# Side-chain swaps in a minibinder against SsrA-binding protein

This site on SsrA-binding protein, from Pseudomonadota, poses a problem of mixed chemistry. Aliphatic and aromatic side chains lie among charged residues of both signs and exposed backbone groups. A binder has to cover the nonpolar surface while supplying partners for the polar groups it takes away from water.

Target sequence: MNITENRKAYHNYFIEDKYEAGISLQGWEVKAIKQNRVQLQESYIIIRNSEIFIVGMHISPLHTASKITDIDPKRNRKMLLKAKEINKLIGKVDQKGYSLVPLNLHFKNNLIKVEFALGKGKKSYDKRESLKNKEWNREKERLFKFSR

Starting binder, a helical miniprotein of 92 residues: SAIEELREVVRLFVELMRRMGVPNGEEARELRRLMRRVMRAHHRFRHEGHEHREELKDAVRELAQVLRHHAFMHGVPIDERLEDAFRDLRNQ

This is the structural model for those sequences.
Amino acid sequence: MNITENRKAYHNYFIEDKYEAGISLQGWEVKAIKQNRVQLQESYIIIRNSEIFIVGMHISPLHTASKITDIDPKRNRKMLLKAKEINKLIGKVDQKGYSLVPLNLHFKNNLIKVEFALGKGKKSYDKRESLKNKEWNREKERLFKFSR
Amino acid sequence: SAIEELREVVRLFVELMRRMGVPNGEEARELRRLMRRVMRAHHRFRHEGHEHREELKDAVRELAQVLRHHAFMHGVPIDERLEDAFRDLRNQ
């Protein structure tokens, strides 16, 4: 019962272990997802403060949501996993080159679930970049101004 | 020393941003914010005590995860020295 898939995940990553989590959604988001108004392609998963979030998932509001204030289509959304499972993932994402990659959204027992995986990027390209010396120095200054 | 380790992280971070070609915009602001969080947590760990160790670990972990995503999307490998520096910083 798939809702949407991240088709680029298998092209971009060697997919290893797979996991499933719930996701904390607002009422308007559930309605919008049921109408397939969701995009996973540019999303990723992070662990922050021992919690796990899907980032960059875009949910487009339905027209019936026009009166709702505080709509944020790209807000970070907390995924629902037990603390013990999150702690195990922390150790895995601390390994070099590993990321948590969303694979799909699907229904399970009338709940929206996220399948995701531990993945390692398939391709690395060395893109040379032309930041000029002045821009480079300004970038360093922006960062170091904060350390005082 | 711990200050020299942080300076190396910042140097490698800025070089990676240069190679990704993201000098401005929302992506650059996000990455700078995360780097500043690491620097702030490091400062607190050094000056206010080891109770900030978990804050430092968490800040480094978040930066590393977000940076891996963006570097991969731009086709730029992360320098092994930067990954090593992240590990060393987490294990302070």

Every structure here is a model, and every gain, loss or lack of change is estimated by computation rather than measured. Each variant is compared with the parent sequence, the best design up to that point. Swaps are always in the binder.

At the start, binder helix 3 lies against the target strand containing Tyr44 and Ile46 and the target helix containing Val93. Binder helix 4 meets target Asp94 and Lys96.

## Glu62Val/Ala64Arg

These helix 3 swaps leave the modelled interaction about level, and the parent sequence stays. Val62 still touches target Arg48 but gives up the glutamate's salt bridge to it and the contact with target Ile46. Arg64, replacing an alanine without steady contacts, hydrogen-bonds to the target backbone at Val93, Gln95 and Tyr98. Binder Arg68 loses its bonds at Val93 and Tyr98 and forms others nearby, so gains and losses may cancel.

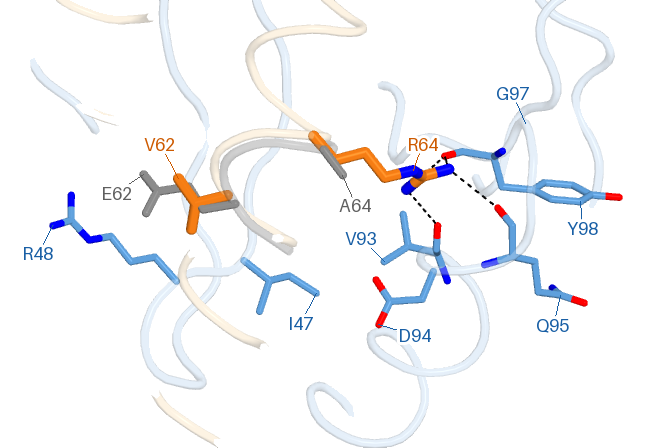
Glu62Val/Ala64Arg near target Arg48, Val93, Gln95 and Tyr98, with old side chains in gray, new ones in orange and target residues in blue. Each close-up shows one of several predicted models, with close polar atoms joined by dashes; the discussion ignores those that don't recur across predictions.

## Arg18Leu/Glu48His

The modelled interaction hardly moves, so neither swap is kept. In helix 1, Leu18 settles against target Leu131, Trp136 and Glu139, where the arginine had no steady partner. Binder position 48, in helix 2, has none with either side chain. The added nonpolar contact brings no evident benefit.

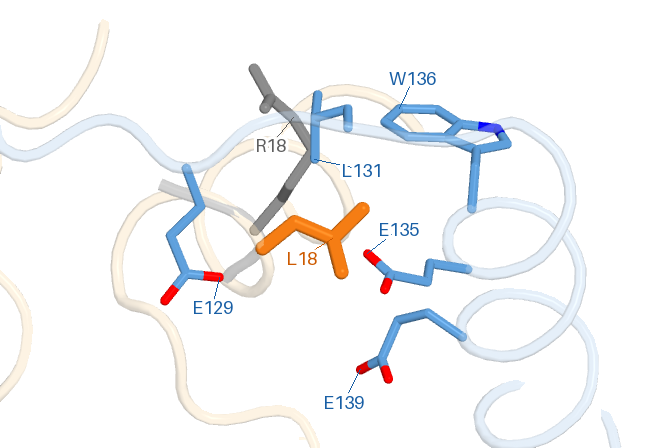
Arg18Leu with target Leu131, Trp136 and Glu139.

## Glu80Lys/Asp84Glu

No real change in the modelled interaction follows, and the parent sequence stands. Both original helix 4 acids form salt bridges with target Lys96, whereas Lys80 only grazes it and Glu84 has no steady contact. These bridges may be worth little, or new contacts with target Trp136, Glu139 and Phe144 may compensate.

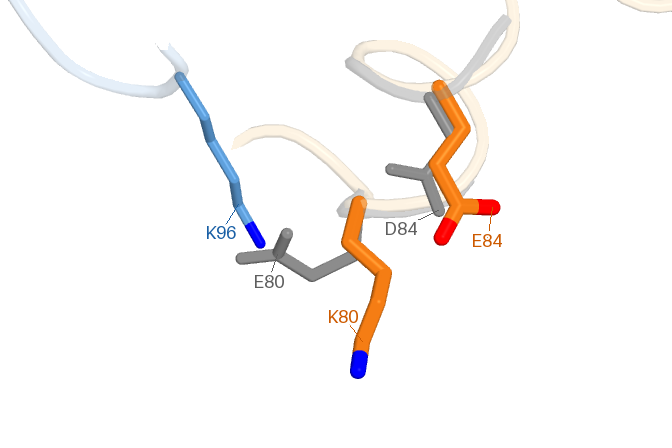
Glu80Lys/Asp84Glu beside target Lys96.

## Phe13Gln/Arg19Lys

With these helix 1 swaps the modelled interaction is much the same, and both are dropped. Neither original residue has a steady target contact. The binder shifts, bringing Gln13 against target Trp136 and Lys19 into a salt bridge with target Glu139. Contacts with target Asn12, Asn49 and Lys96 are lost elsewhere, suggesting an even trade.

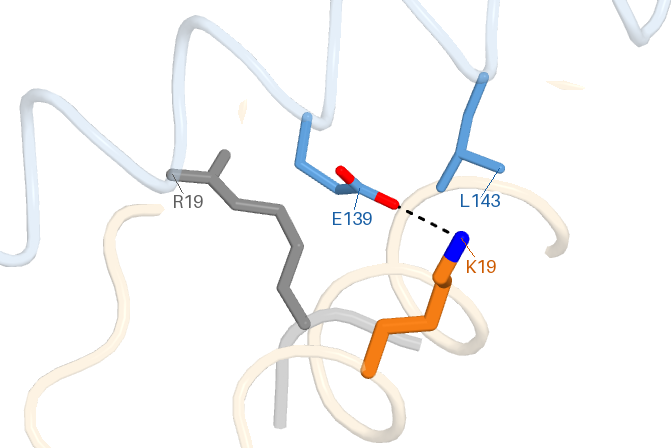
Arg19Lys near target Glu139 and Leu143, with the old binder laid onto the new pose.

## Pro23Gly/Phe72Ala

The modelled interaction gets stronger, and this variant becomes the parent sequence. In helix 3, Phe72 lay against target Asn12, Tyr13 and Gly121, while Ala72 meets only Tyr13. Binder Pro77 now reaches target Tyr125, and binder Glu83 hydrogen-bonds to the backbone of target Gly97.

Removing the ring may let the binder seat more comfortably. Loop position 23 has no steady target contact, but glycine adds backbone freedom, so neither swap can take sole credit.

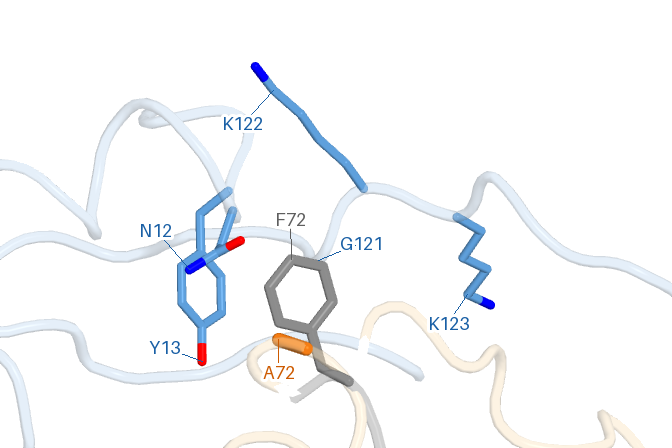
Phe72Ala with target Asn12, Tyr13 and Gly121.

## Glu15Gly/Gln65Trp

Here the modelled interaction gets much weaker, and the variant is discarded. In helix 3, Gln65 fits against target Ile46 and Val93 and hydrogen-bonds to the backbone of target Ile47. Trp65 touches all three but loses the bond, and binder Asp58 and Arg61 give up contacts too. The bulky ring probably disturbs a close fit. Glu15 only brushed the target, although glycine in its place could destabilize helix 1.

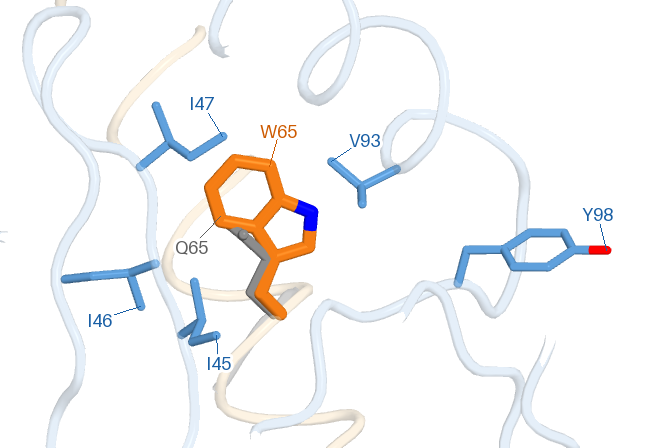
Gln65Trp among target Ile46, Ile47 and Val93.

## Arg36Trp/Val66Tyr

A much weaker modelled interaction results, so the parent sequence is retained. In helix 2, Trp36 keeps the arginine's contact with target Phe146, adds target Arg142 and Leu143, and hydrogen-bonds to target Glu139. In helix 3, Tyr66 rests on target Tyr44 as valine did, but binder Glu30 loses its hydrogen bond to that residue. Crowding around Tyr44 is plausible, though either large ring could be responsible.

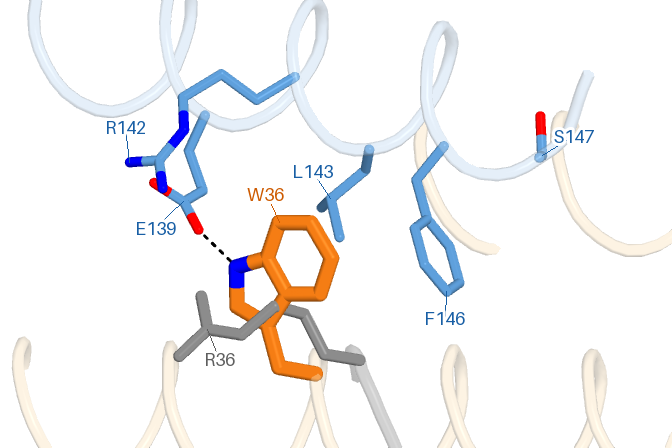
Arg36Trp with target Glu139, Arg142, Leu143 and Phe146.

## Arg36His/Gln65Asn

This pair weakens the modelled interaction and is not kept. His36 preserves the contact with target Phe146. Asn65, one methylene shorter than glutamine, only skims the target and loses the backbone bond to target Ile47. Both replacements of Gln65 lose this bond, suggesting that the site needs a polar group at just the right reach. Neither is tested alone, and both replacements of Arg36 also accompany losses.

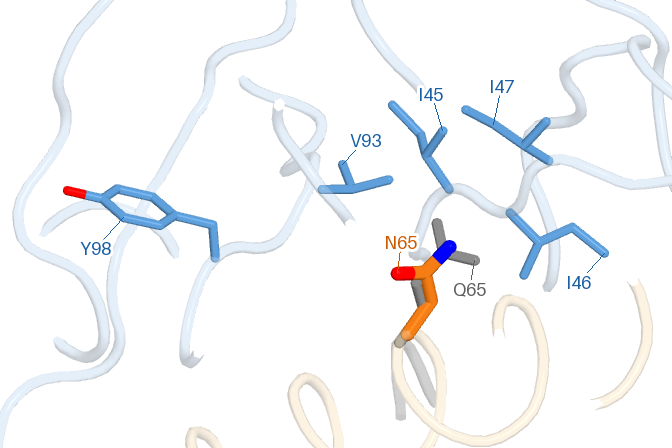
Gln65Asn near target Ile46, Ile47 and Val93.

## Arg19Lys/Asn24Asp

The modelled interaction holds steady, and the parent sequence stays. Lys19 trades the arginine's contact with target Tyr125 for a salt bridge with target Asp126. In the binder loop, Asp24 turns a hydrogen bond with target Arg142 into a salt bridge. The charges are complementary, but water may compete for them too well to allow a gain.

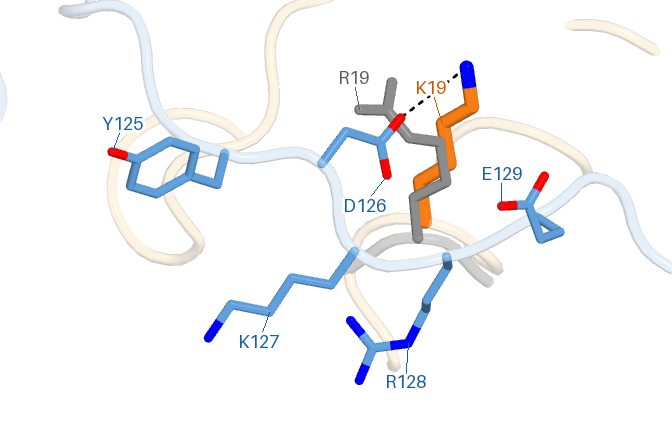
Arg19Lys beside target Tyr125 and Asp126.

## Arg19Lys/Arg90Leu

Neither swap is adopted, as the modelled interaction is essentially unchanged. This time Lys19 merely brushes target Asp126, Lys127 and Arg128. In helix 4, Leu90 still touches target Asp94 but cannot make the arginine's salt bridge or backbone hydrogen bond, which therefore look dispensable.

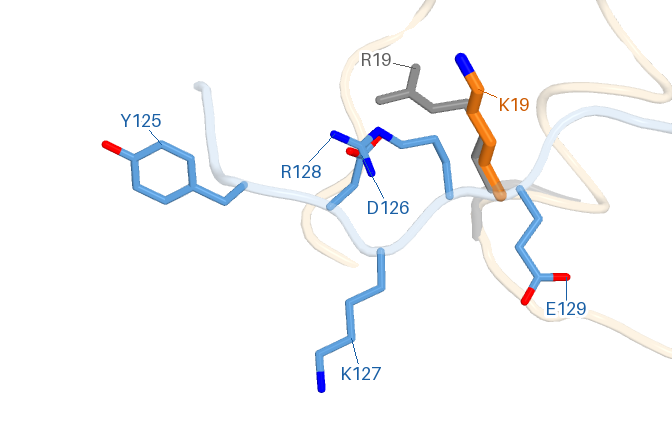
Arg19Lys near target Asp126, Lys127 and Arg128.

## Arg32His/Glu80Ile

The modelled interaction stays about even, leaving the parent sequence in place. The binder shifts, and His32 in helix 2 has no steady contact. The arginine bridged to target Glu139 but also sat against positive target Arg142, so attraction and repulsion may disappear together. Ile80 gives up the salt bridge with target Lys96, again without evident cost.

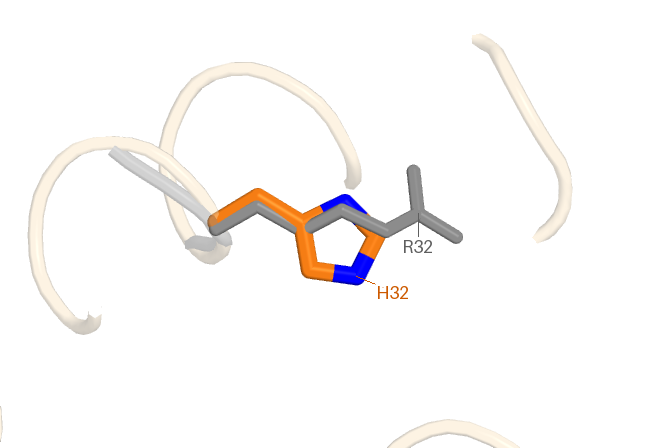
Arg32His, with the old binder laid onto the new pose and no target residue close enough to draw.

## Arg81Lys/Arg90Met

These helix 4 swaps make little difference to the modelled interaction and are set aside. Binder position 81 has no steady partner before or after. Met90, like leucine, stays against target Asp94 without the polar bonds, supporting the inference that this position needs no charge.

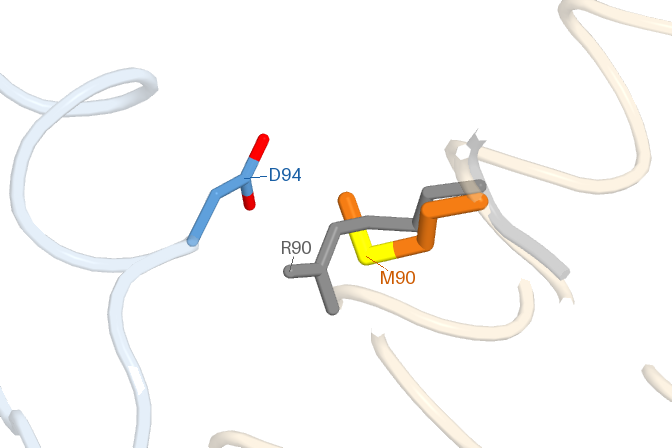
Arg90Met against target Asp94.

## Arg61Lys/His69Phe

The modelled interaction becomes far weaker with these helix 3 swaps, which are rejected. Lys61 keeps the salt bridge to target Asp94 but loses the arginine's contacts with target Ile90 and Val93. His69 lay against target Tyr44, while Phe69 also extends to target Glu42 and Ser43. Binder Asp58 lets go of target Arg48 and Asn49.

Arginine may provide a fit that charge alone cannot, or the phenyl ring may displace the helix. This variant cannot separate the two.

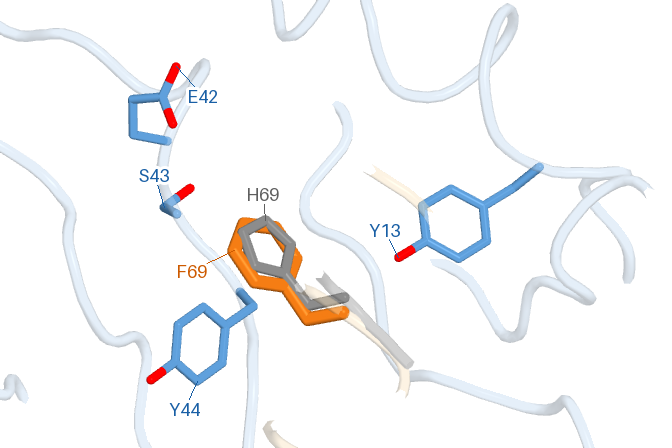
His69Phe with target Glu42, Ser43 and Tyr44.

## Asn24Gln/Met39Val

The outcome is a similar modelled interaction, and the parent sequence carries on. Gln24 loses the hydrogen bond to target Arg142. In helix 2, Val39 touches target Phe146 and Ser147, whereas methionine touched target Phe144. This patch seems to accept either nonpolar side chain.

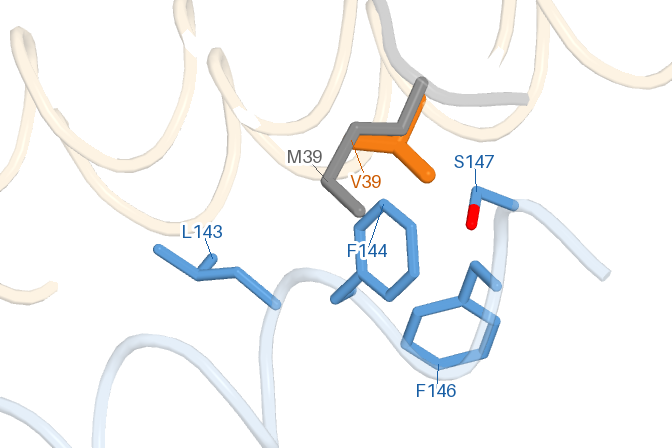
Met39Val near target Phe144, Phe146 and Ser147.

## Arg11Glu/Arg19Lys

Again the modelled interaction is little altered, and neither swap is kept. The helix 1 arginines at 11 and 19 lay against target Trp136 and Tyr125, respectively, and their replacements have no steady contacts. A new backbone hydrogen bond between binder Gly75 and target Tyr125 may offset any loss.

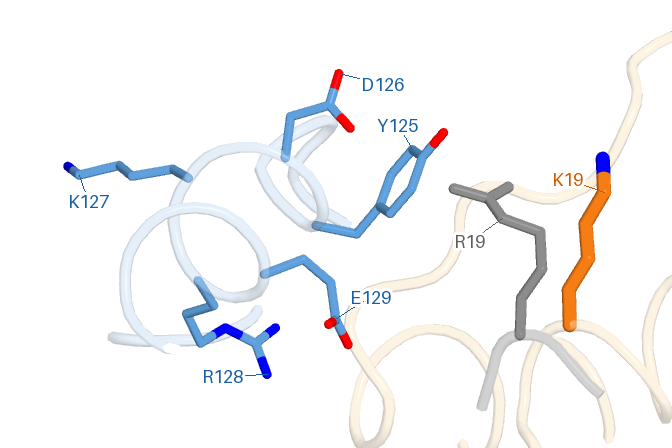
Arg19Lys near target Tyr125 and Asp126.

## Arg19Glu/His50Pro

The modelled interaction shows no clear change, so the parent sequence remains. Glu19 loses the contact with target Tyr125, and tolerance of a reversed charge suggests that this position matters little. Binder position 50, in helix 3, has no steady target contact as histidine or proline.

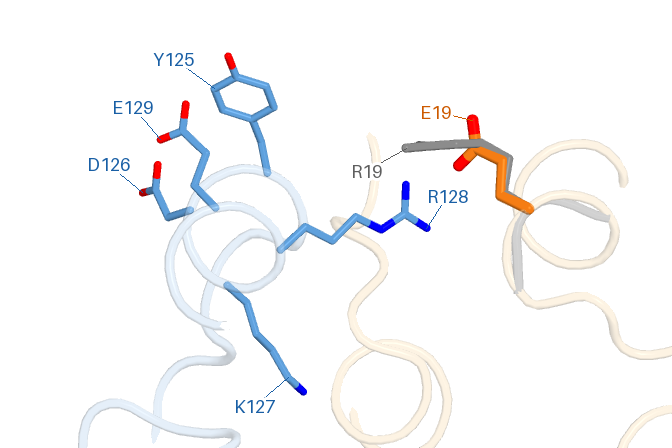
Arg19Glu near target Tyr125, Lys127 and Arg128.

## Ala72Val/Ile78Val

This variant strengthens the modelled interaction and takes over as the parent sequence. Val72 keeps alanine's contact with target Tyr13 and regains target Asn12. Loop position 78 has no steady target contact either way. Elsewhere, binder Arg18 reaches target Trp136 and binder Pro77 leaves target Tyr125.

Valine may fill space that alanine leaves empty without the bulk of phenylalanine, though an indirect effect of Val78 remains possible.

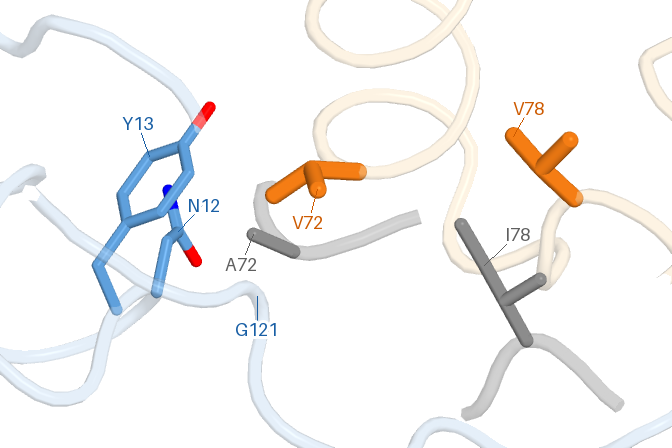
Ala72Val/Ile78Val with target Asn12, Tyr13 and Gly121.

## Glu55Gly/Val60Ile

The modelled interaction is about as strong as before, and the swaps are not carried forward. Both positions lie in helix 3, but neither has a steady target contact before or after, which fits the neutral result.

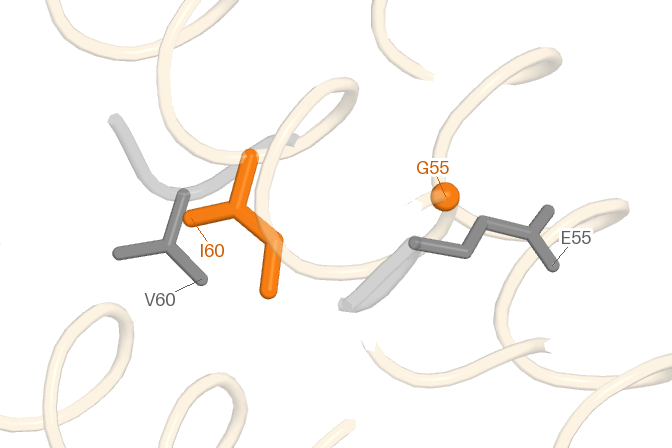
Glu55Gly/Val60Ile, with no target residue close enough to draw.

## Arg19Gln/Glu30Arg

No appreciable difference appears in the modelled interaction, and the parent sequence is kept. Gln19 only grazes the target near Arg128, as arginine did. In helix 2, Arg30 hydrogen-bonds to target Tyr44 just as glutamate did. A tyrosine hydroxyl can donate or accept, which may explain why either charge serves.

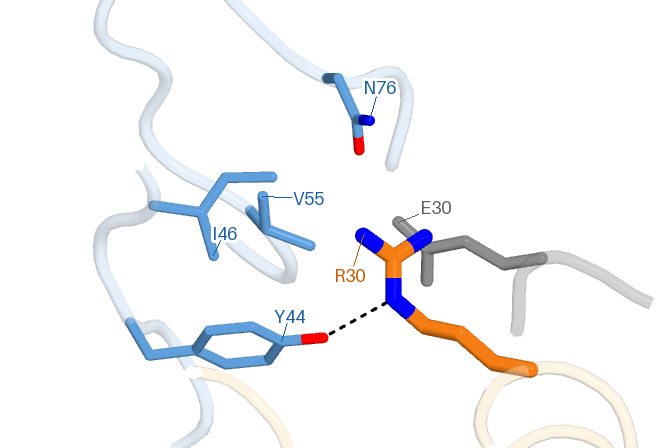
Glu30Arg with target Tyr44 and Ile46.

## The best design and what the target wants

The best design carries Pro23Gly/Phe72Val/Ile78Val relative to the start. Its modelled interaction is stronger, and its interface is predicted with confidence.

Final sequence: SAIEELREVVRLFVELMRRMGVGNGEEARELRRLMRRVMRAHHRFRHEGHEHREELKDAVRELAQVLRHHAVMHGVPVDERLEDAFRDLRNQ

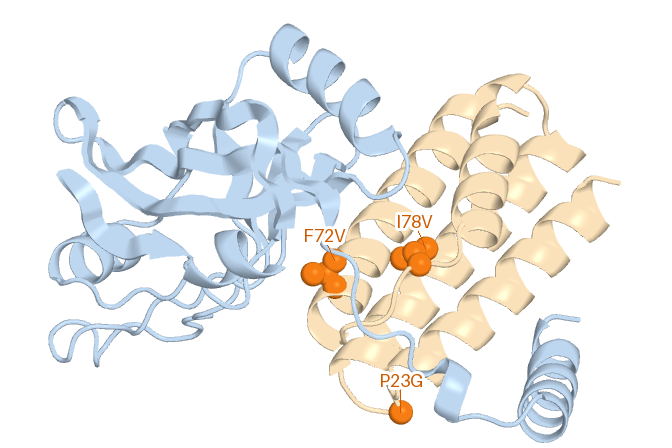
The final complex, with the target in pale blue, the binder in pale orange and side chains that differ from the start as orange spheres.

The predictions favor a closely fitted helix 3, although paired swaps make each residue's role an inference. They favor glutamine at 65 to reach the backbone of target Ile47, arginine at 61 to span target Ile90, Val93 and Asp94, and Val66 and His69 against target Tyr44. Beside target Asn12 and Tyr13, they favor a compact nonpolar residue at 72, with valine in the best design.

Binder Asp58 and Glu62 meet target Arg48, and binder Arg68 bonds to target backbone, though their importance is less well tested. Binder positions 19, 30, 80 and 90 tolerate changes of charge, and extra contacts around target Trp136 do not reliably help.

The predictions argue against shortening Gln65 and against new bulky aromatics at 65, 66 or 69, with a similar caution for Arg36. Every large predicted loss includes such a ring on helix 3, even when it touches more of the target than the side chain it replaces.